# Mutating a nanobody against a DUF5615 domain-containing protein

The target is a DUF5615 domain-containing protein from the Patescibacteria group.

Target sequence: MIKFLADENIAFRVIETLREEKFNVLSIYEEKLSGLSDEKILRMAQRQKRIILTHDKDFGNLIHQPHQLHSGIILLRLKNQSPQNVINHLIPFLKKIKLDKIKNRLVVFQEGRIRII

Starting nanobody, numbered sequentially along the chain: QVQLVESGGALVQPGGSLRLSCAASGRIFSIASMRWYRQAPGKEREWVAYIDPDGDLILYEDSVKGRFTISRDDARNTVYLQMNSLKPEDTAVYYCAAANTRGYRAKFYWGQGTQVTVSS

Backbone model:
Amino acid sequence: MIKFLADENIAFRVIETLREEKFNVLSIYEEKLSGLSDEKILRMAQRQKRIILTHDKDFGNLIHQPHQLHSGIILLRLKNQSPQNVINHLIPFLKKIKLDKIKNRLVVFQEGRIRII
Amino acid sequence: QVQLVESGGALVQPGGSLRLSCAASGRIFSIASMRWYRQAPGKEREWVAYIDPDGDLILYEDSVKGRFTISRDDARNTVYLQMNSLKPEDTAVYYCAAANTRGYRAKFYWGQGTQVTVSS
């Protein structure tokens, strides 16, 4: 089962929809860990084998550093960032994709394409 | 049922040390991340320290790093916070917390808190 770590800017409706679809989602906000630096969030996600779900492009910058470990990142860069639009793109992708294609990878969601780096 | 009971809070002078303890009842301790939080008067509760179930991941809020040490004793189902070089800004109610993250959603448990006062 795919496991996620949602940073504090992921809308609650997105988190609840993922949970309704039986994905395991840990929320930084619900865990009362708001204020963790991006580096600490990366370390937590790596140790717990969770894919980070975030709108923050700075996570992309962190993983370009040599030897940076992570268990995967989904970076949401949609022009329309509304929770429903995020759900409409993310849920069909997750139901279709095999875990081994996104594990330890950076997945970038943009209107019109999804890049797996 | 899970209960967390903190102890060890006291009045100390600046530069002093305290060790807080949090005893956990029930089966959660072996599978939970354990945390310390604090709430100063008129402020929101903030996290201070984190230790995962295996003890491999330990995180500190930046203002306490190097002064505070979180540890766990699995045989006694107890987590500790050793606080050294205490400052007046460390004055707060300190809360122990446990979270089990193995399910779909974390289940979060709180202690009742223990008061730490750093004042000359």
């Amino acid at each position: 089962m795919i496991k996620f770590l949602a940073d504090e800017n992921i809308a609650f409706r997105v988190i609840e929809t993922l949970r309704e679809e039986k994905f395991n989602v840990l929320s930084i906000y619900e865990e009362k860990l708001s204020g963790l630096s991006d580096e600490k969030i990366l370390r937590m996600a790596q140790r717990q084998k969770r894919i980070i779900l975030t709108h923050d492009k700075d996570f992309g910058n962190l993983i370009h550093q040599p030897h940076q470990l992570h268990s995967g990142i989904i970076l949401l860069r949609l022009k329309n960032q509304s929770p429903q639009n995020v759900i409409n793109h993310l849920i069909p992708f997750l139901k279709k994709i095999k875990l081994d294609k996104i594990k330890n990878r950076l997945v970038v969601f943009q209107e019109g394409r999804i890049r797996i780096i | 049922q899970v209960q967390l009971v903190e102890s060890g809070g006291a009045l100390v002078q600046p530069g002093g040390s305290l060790r807080l303890s949090c005893a956990a009842s029930g089966r959660i301790f072996s599978i939970a991340s354990m945390r310390w939080y604090r709430q100063a008067p008129g402020k929101e509760r903030e996290w201070v320290a984190y230790i995962d179930p295996d003890g491999d991941l330990i995180l500190y809020e930046d203002s306490v790093k190097g002064r505070f040490t979180i540890s766990r004793d699995d045989a006694r189902n107890t987590v500790y916070l050793q606080m050294n070089s205490l400052k007046p800004e460390d004055t707060a109610v300190y809360y122990c917390a446990a979270a089990n993250t193995r399910g779909y959603r974390a289940k979060f448990y709180w202690g009742q808190g223990t008061q730490v006062t750093v004042s000359s």

All structures and binding effects described here are computed, and none is measured.

## A99H

With A99H introduced, the predicted affinity of the binder falls sharply. The comparison is always with the template, the best design so far, which here is the starting nanobody.

A99, in the binder's CDR3, only grazes target E31. With histidine there, the binder cannot be placed reliably on the target, so there are no new contacts to inspect. The ring may simply need more room than this site offers. A99 stays.

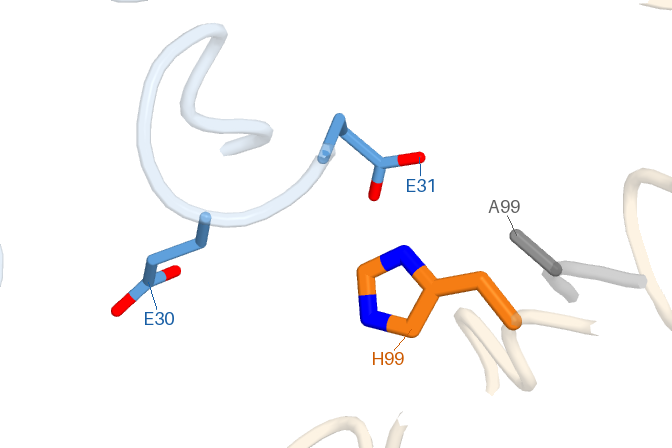
A99H near target E30 and E31, with the old side chain in gray, the new one in orange and target residues in blue. Dashes in these pictures mark polar contacts in a single prediction; some don't hold up in repeat predictions, and the text doesn't count them.

## Y104G

The Y104G mutant is predicted to bind more strongly than the template. The CDR3 tyrosine rests against target K22 and F23. Glycine gives up that packing, and its backbone instead forms a hydrogen bond to target R19.

Glycine can adopt backbone angles that are costly for other residues, so it may let the loop settle more comfortably against the target. Y104G is carried forward into the template.

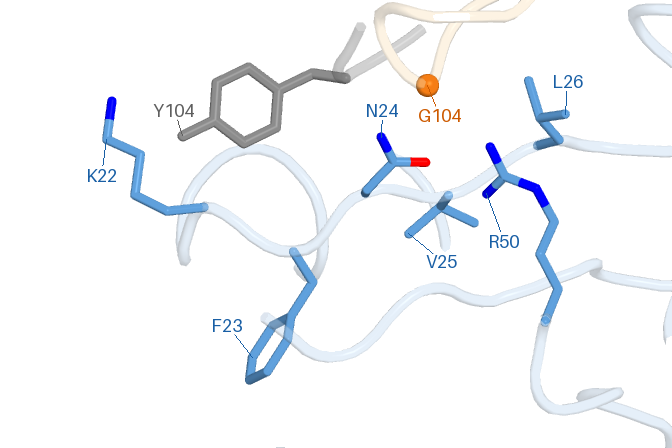
Y104G beside target K22, F23, N24, V25, L26 and R50.

## L57W

Between L57W and the template, predicted binding favors the template by a wide margin. L57, in CDR2, lies against R43, M44 and R47 on a target helix. Methionine and the aliphatic stems of the arginines offer a largely nonpolar patch that suits leucine.

The tryptophan mutant yields no trustworthy model of the complex. Its indole is plausibly too bulky for the space, and L57 is kept.

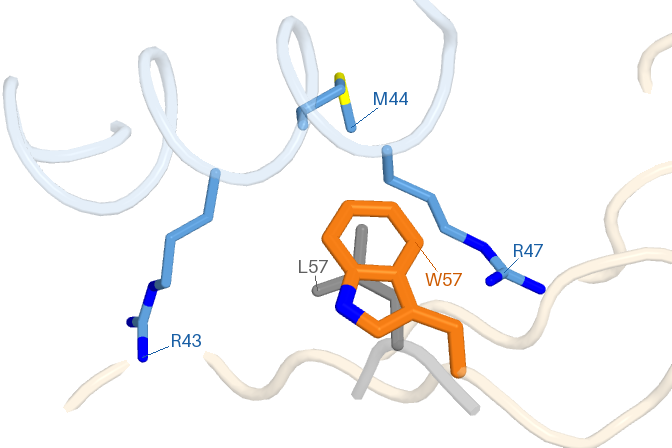
L57W with target R43, M44 and R47.

## L57I

L57I registers a large drop in predicted affinity. Leucine's contacts with target R43, M44 and R47 have no counterpart to examine, because the mutant's binding geometry is uncertain.

Isoleucine matches leucine in size and is similarly hydrophobic, but it branches one carbon nearer the backbone. This suggests that the site is sensitive to shape as well as bulk. The template is unchanged.

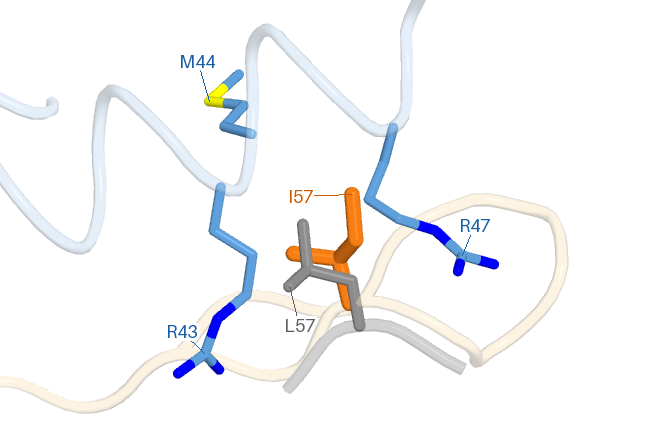
L57I beside target R43, M44 and R47.

## G104M

The G104M mutation compromises predicted affinity for the target. Methionine keeps the backbone hydrogen bond that this CDR3 glycine makes to target R19, and adds side-chain packing against the same residue. However, binder R105 stops packing against target R19, and framework Y37 loses its hydrogen bond to the backbone of target E31.

The new side chain may displace its neighbor and shift the binder, so that one added contact costs others. G104 stays.

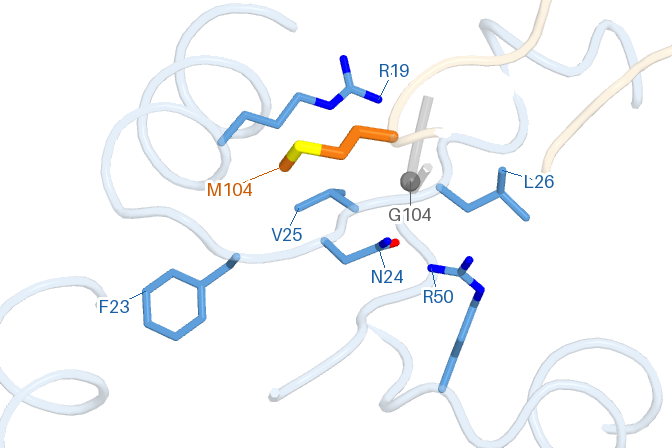
G104M among target R19, F23, N24, V25, L26 and R50.

## L59E

The computed effect of L59E on binding, judged against the template, is a large reduction. L59, in CDR2, leans on target K40. Glutamate might seem a natural partner for lysine, yet the mutant has no well-defined bound position.

Leucine probably uses the hydrocarbon stem of the lysine, whose charge is already paired with framework D62 in the starting complex. A second carboxylate could pay for shedding water and gain little in return. L59 is retained.

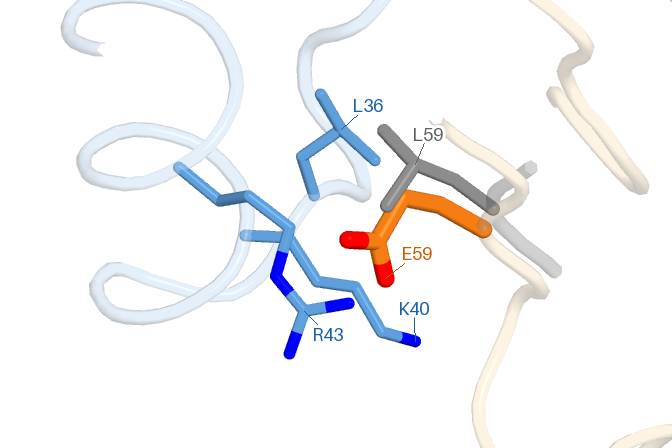
L59E with target L36, K40 and R43.

## L57Q

With L57Q in place, modelled affinity falls steeply. The template's CDR2 leucine covers target R43, M44 and R47, whereas the glutamine mutant cannot be positioned with confidence.

Glutamine is close to leucine in size but ends in a flat, polar amide, which is likely a poor substitute for a fitted hydrocarbon tip. The template keeps L57.

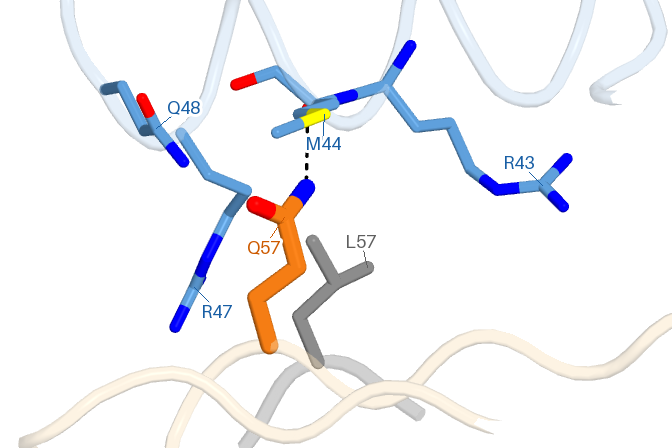
L57Q near target R43, M44, R47 and Q48.

## G104I

The G104I mutant is expected to bind far less strongly than the template. Glycine makes a backbone hydrogen bond to target R19, and no dependable complex shows what isoleucine does in its place.

Branching next to the backbone restricts a residue's conformations, so the result fits the idea that this part of CDR3 benefits from being small and flexible. The mutation is dropped.

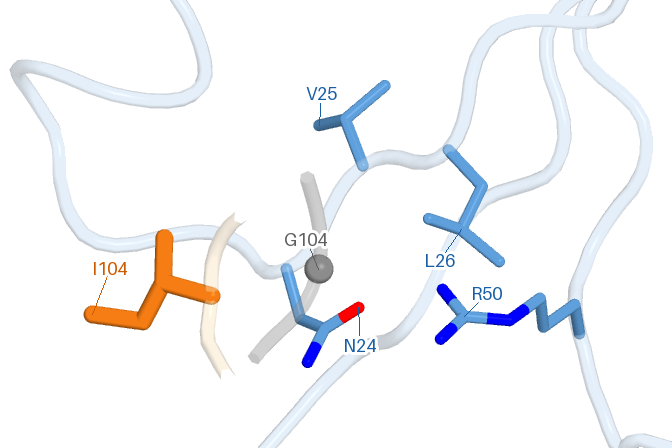
G104I laid onto the earlier design's pose, with target N24, V25, L26 and R50.

## T101Y

When T101Y is set against the template, the predicted advantage lies heavily with the template. T101 sits in CDR3 and, in the current model, touches target L26 on a strand.

The tyrosine mutant gives no convincing bound arrangement. Crowding is a reasonable guess, since a large aromatic ring replaces a compact side chain. T101 stays.

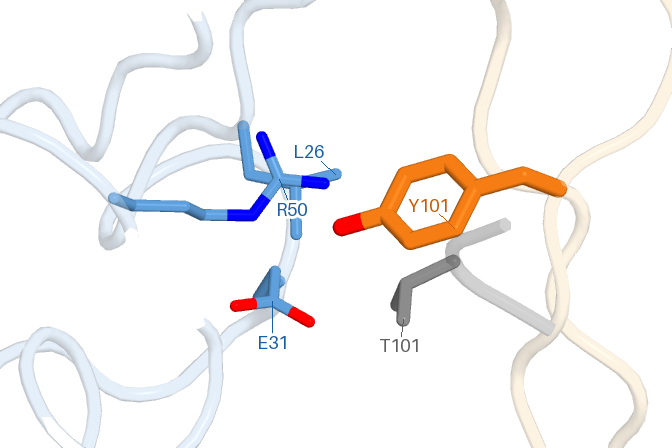
T101Y laid onto the earlier design's pose, with target L26, E31 and R50.

## A106P

For A106P, predicted affinity goes up. The CDR3 alanine makes only glancing contact with target L26 and E31, while proline packs against E30 and E31 in a target helix.

The proline ring offers more carbon surface to the glutamate stems, and it may also hold the loop in a shape suited to binding. The template now carries Y104G+A106P.

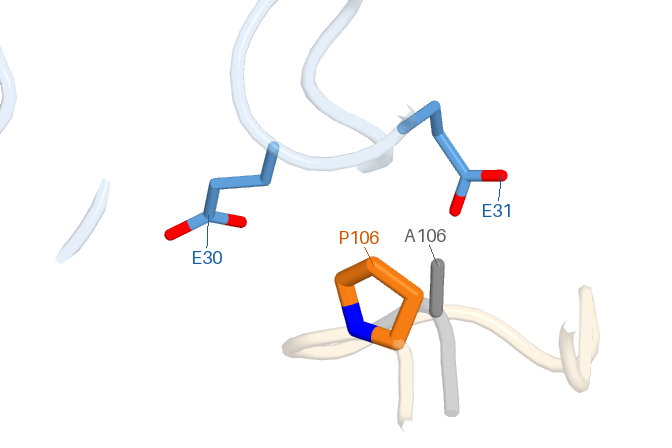
A106P beside target E30 and E31.

## L57T

The L57T mutation weakens predicted binding. In this template, the CDR2 leucine contacts target M44 and R47, and the shorter threonine reaches only M44. Elsewhere, binder Y50 gains a hydrogen bond to target Q48 and binder L59 gains contact with target M44, but these evidently do not make up the difference.

As with the earlier substitutions here, leucine's particular nonpolar shape appears to fit the helix better. L57 remains.

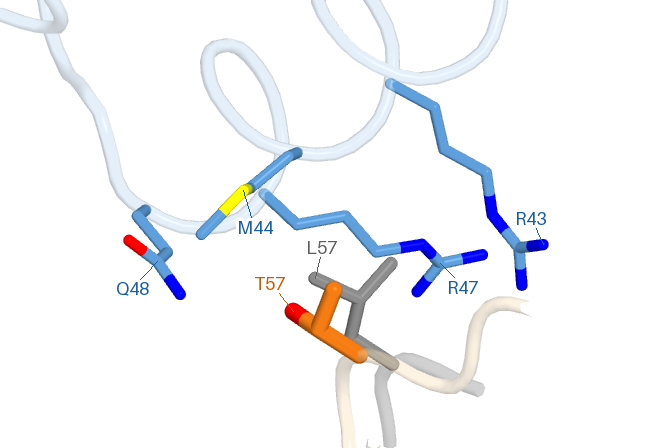
L57T with target R43, M44, R47 and Q48.

## N100V

Judged against the template, the predicted effect of N100V on binding is an improvement. Neither asparagine nor valine at this CDR3 position makes a lasting contact with the target, so the contacts do not explain the gain.

An indirect effect on loop shape is possible, as the two residues prefer different backbone conformations. The template becomes N100V+Y104G+A106P.

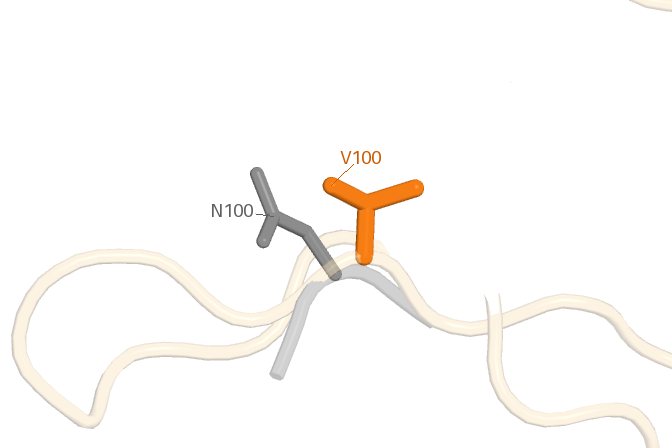
N100V, with no target residue close enough to be drawn.

## R35H

Once R35H is introduced, computed affinity drops greatly. R35, in CDR1, holds target E31 in two ways: a salt bridge to its side chain and a hydrogen bond to its backbone.

The histidine mutant has no reliable placement on the target. Histidine is shorter and mostly uncharged at neutral pH, so it probably cannot reproduce this double grip. R35 is kept.

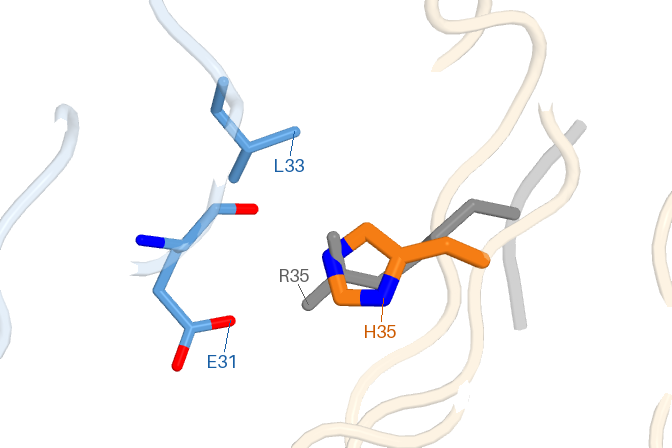
R35H near target E31 and L33.

## T101I

The T101I mutant is predicted to bind less strongly. In the present template, this CDR3 threonine forms a hydrogen bond to target E31. Isoleucine has no hydroxyl and lies against target L26 instead, while binder Y50 loses its packing with target M44.

The hydrophobic contact seems not to repay those losses. Together with T101Y, this points to a preference for a small polar residue, and T101 stays.

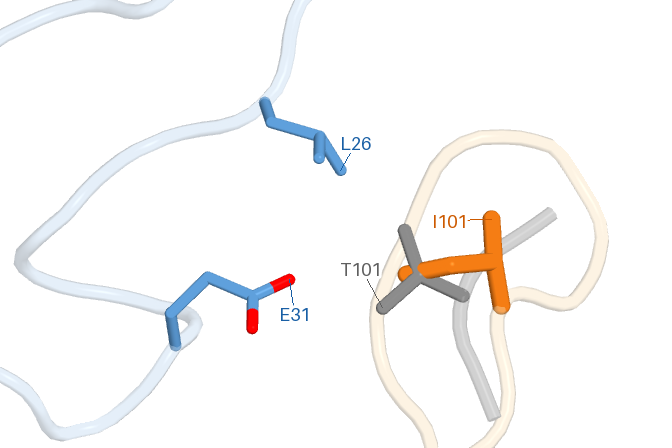
T101I with target L26 and E31.

## G104I on the N100V+Y104G+A106P template

Comparing G104I with the current template, predicted binding favors the template. The glycine backbone now forms hydrogen bonds to both R19 and N24 of the target, and isoleucine trades them for packing against R19.

Binder R105 leaves its packing with target R19 to lie against target F12 and E30, forming a salt bridge with the latter. Meanwhile, binder L57 loses contact with target R47, and binder T101 loses its hydrogen bond to target E31. The loop appears to accommodate isoleucine only by rearranging at a net cost. G104 is retained.

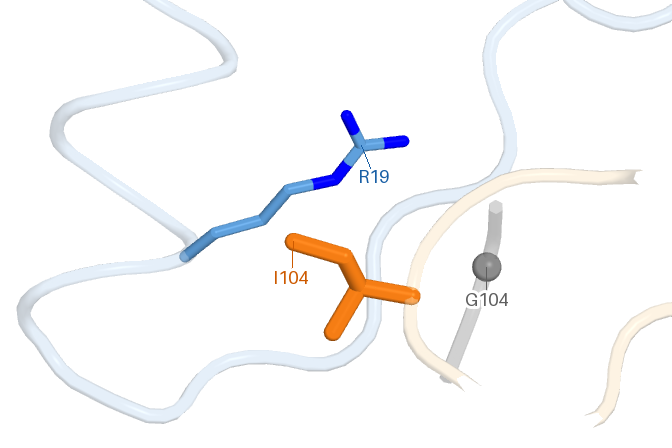
G104I beside target R19, with the old binder laid onto the new pose.

## G103N

For G103N, predicted affinity stays about level. Glycine and asparagine at this CDR3 position both just brush target N24 and V25, so the added side chain seems neither to help nor to obstruct.

Adjacent glycines can thus play different roles, with position 103 apparently less demanding than 104. With no clear gain, the template keeps G103.

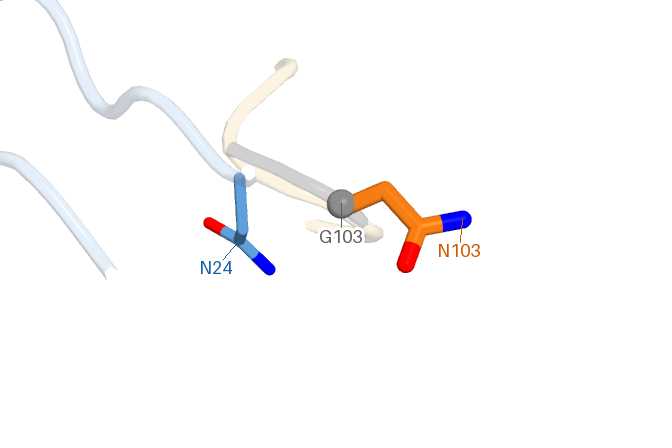
G103N near target N24.

## L59H

The L59H mutation lowers modelled affinity for the target. Leucine and histidine at this CDR2 position both contact target L36 and K40, so the partners alone do not account for the loss.

A flat, polar imidazole may match these hydrocarbon surfaces less well than leucine does, a reading that also fits L59E. The template is unchanged.

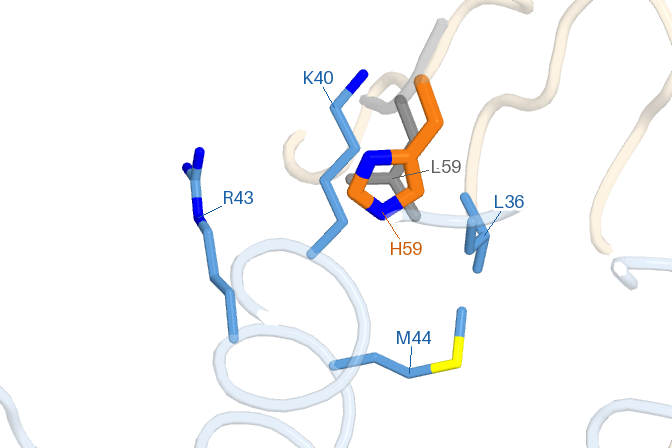
L59H among target L36, K40, R43 and M44.

## P106L

Relative to the template, the expected effect of P106L on binding is a large reduction. Leucine still packs against target E30 and E31, as the CDR3 proline does, but three interactions disappear elsewhere. These are the salt bridge from binder D56 to target R47, the hydrogen bond from binder T101 to target E31, and the backbone hydrogen bond from binder G104 to target R19.

Proline outperforms both the smaller alanine and the larger leucine, which suggests that its backbone constraint helps organize the interface. P106 stays.

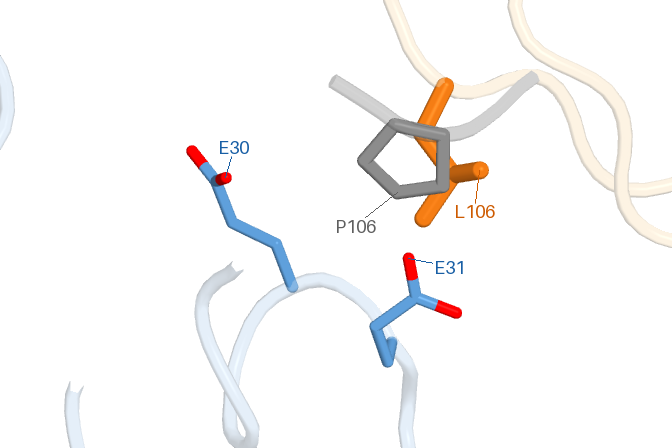
P106L beside target E30 and E31.

## The final design: N100V+Y104G+A106P

The best design of the series carries N100V+Y104G+A106P, all in CDR3. It is predicted to bind far better than the starting nanobody, and its interface is modelled with confidence.

Final sequence: QVQLVESGGALVQPGGSLRLSCAASGRIFSIASMRWYRQAPGKEREWVAYIDPDGDLILYEDSVKGRFTISRDDARNTVYLQMNSLKPEDTAVYYCAAAVTRGGRPKFYWGQGTQVTVSS

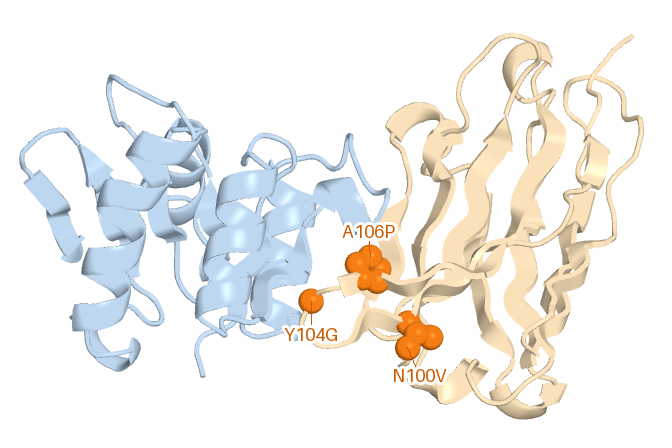
The whole final complex, with the target in pale blue, the binder in pale orange and the side chains that differ from the start as orange spheres.

## What this target wants from a binder

Around target E30 to L33, the predictions favor polar anchors surrounded by packing. Target E31 takes a salt bridge from the long, positive R35 of the binder and a hydrogen bond from its small, polar T101. Binder P106 and F108 cover the same stretch, as do the framework aromatics Y37, W47 and W110, although no mutant tests these four aromatic residues.

Along the target helix bearing K40, M44 and R47, the predictions favor leucine at binder positions 57 and 59. Even beside charged target residues, a well-shaped nonpolar side chain can be the better partner. Binder D56 and D62 pair with the charges of target R47 and K40, and binder Y50 spans target L33 and M44, though these roles rest on the modelled contacts alone.

In CDR3, the favored combination is glycine at 104, whose backbone bonds to target R19 and N24, proline at 106, and valine at 100, which helps without steady contact. Position 103 tolerates asparagine.

The predictions argue against histidine at binder positions 35 and 99, bulkier residues at 101 and 104, polar residues at 59, and giving up the proline at 106. At position 57, even a change as conservative as leucine to isoleucine carries a large predicted cost.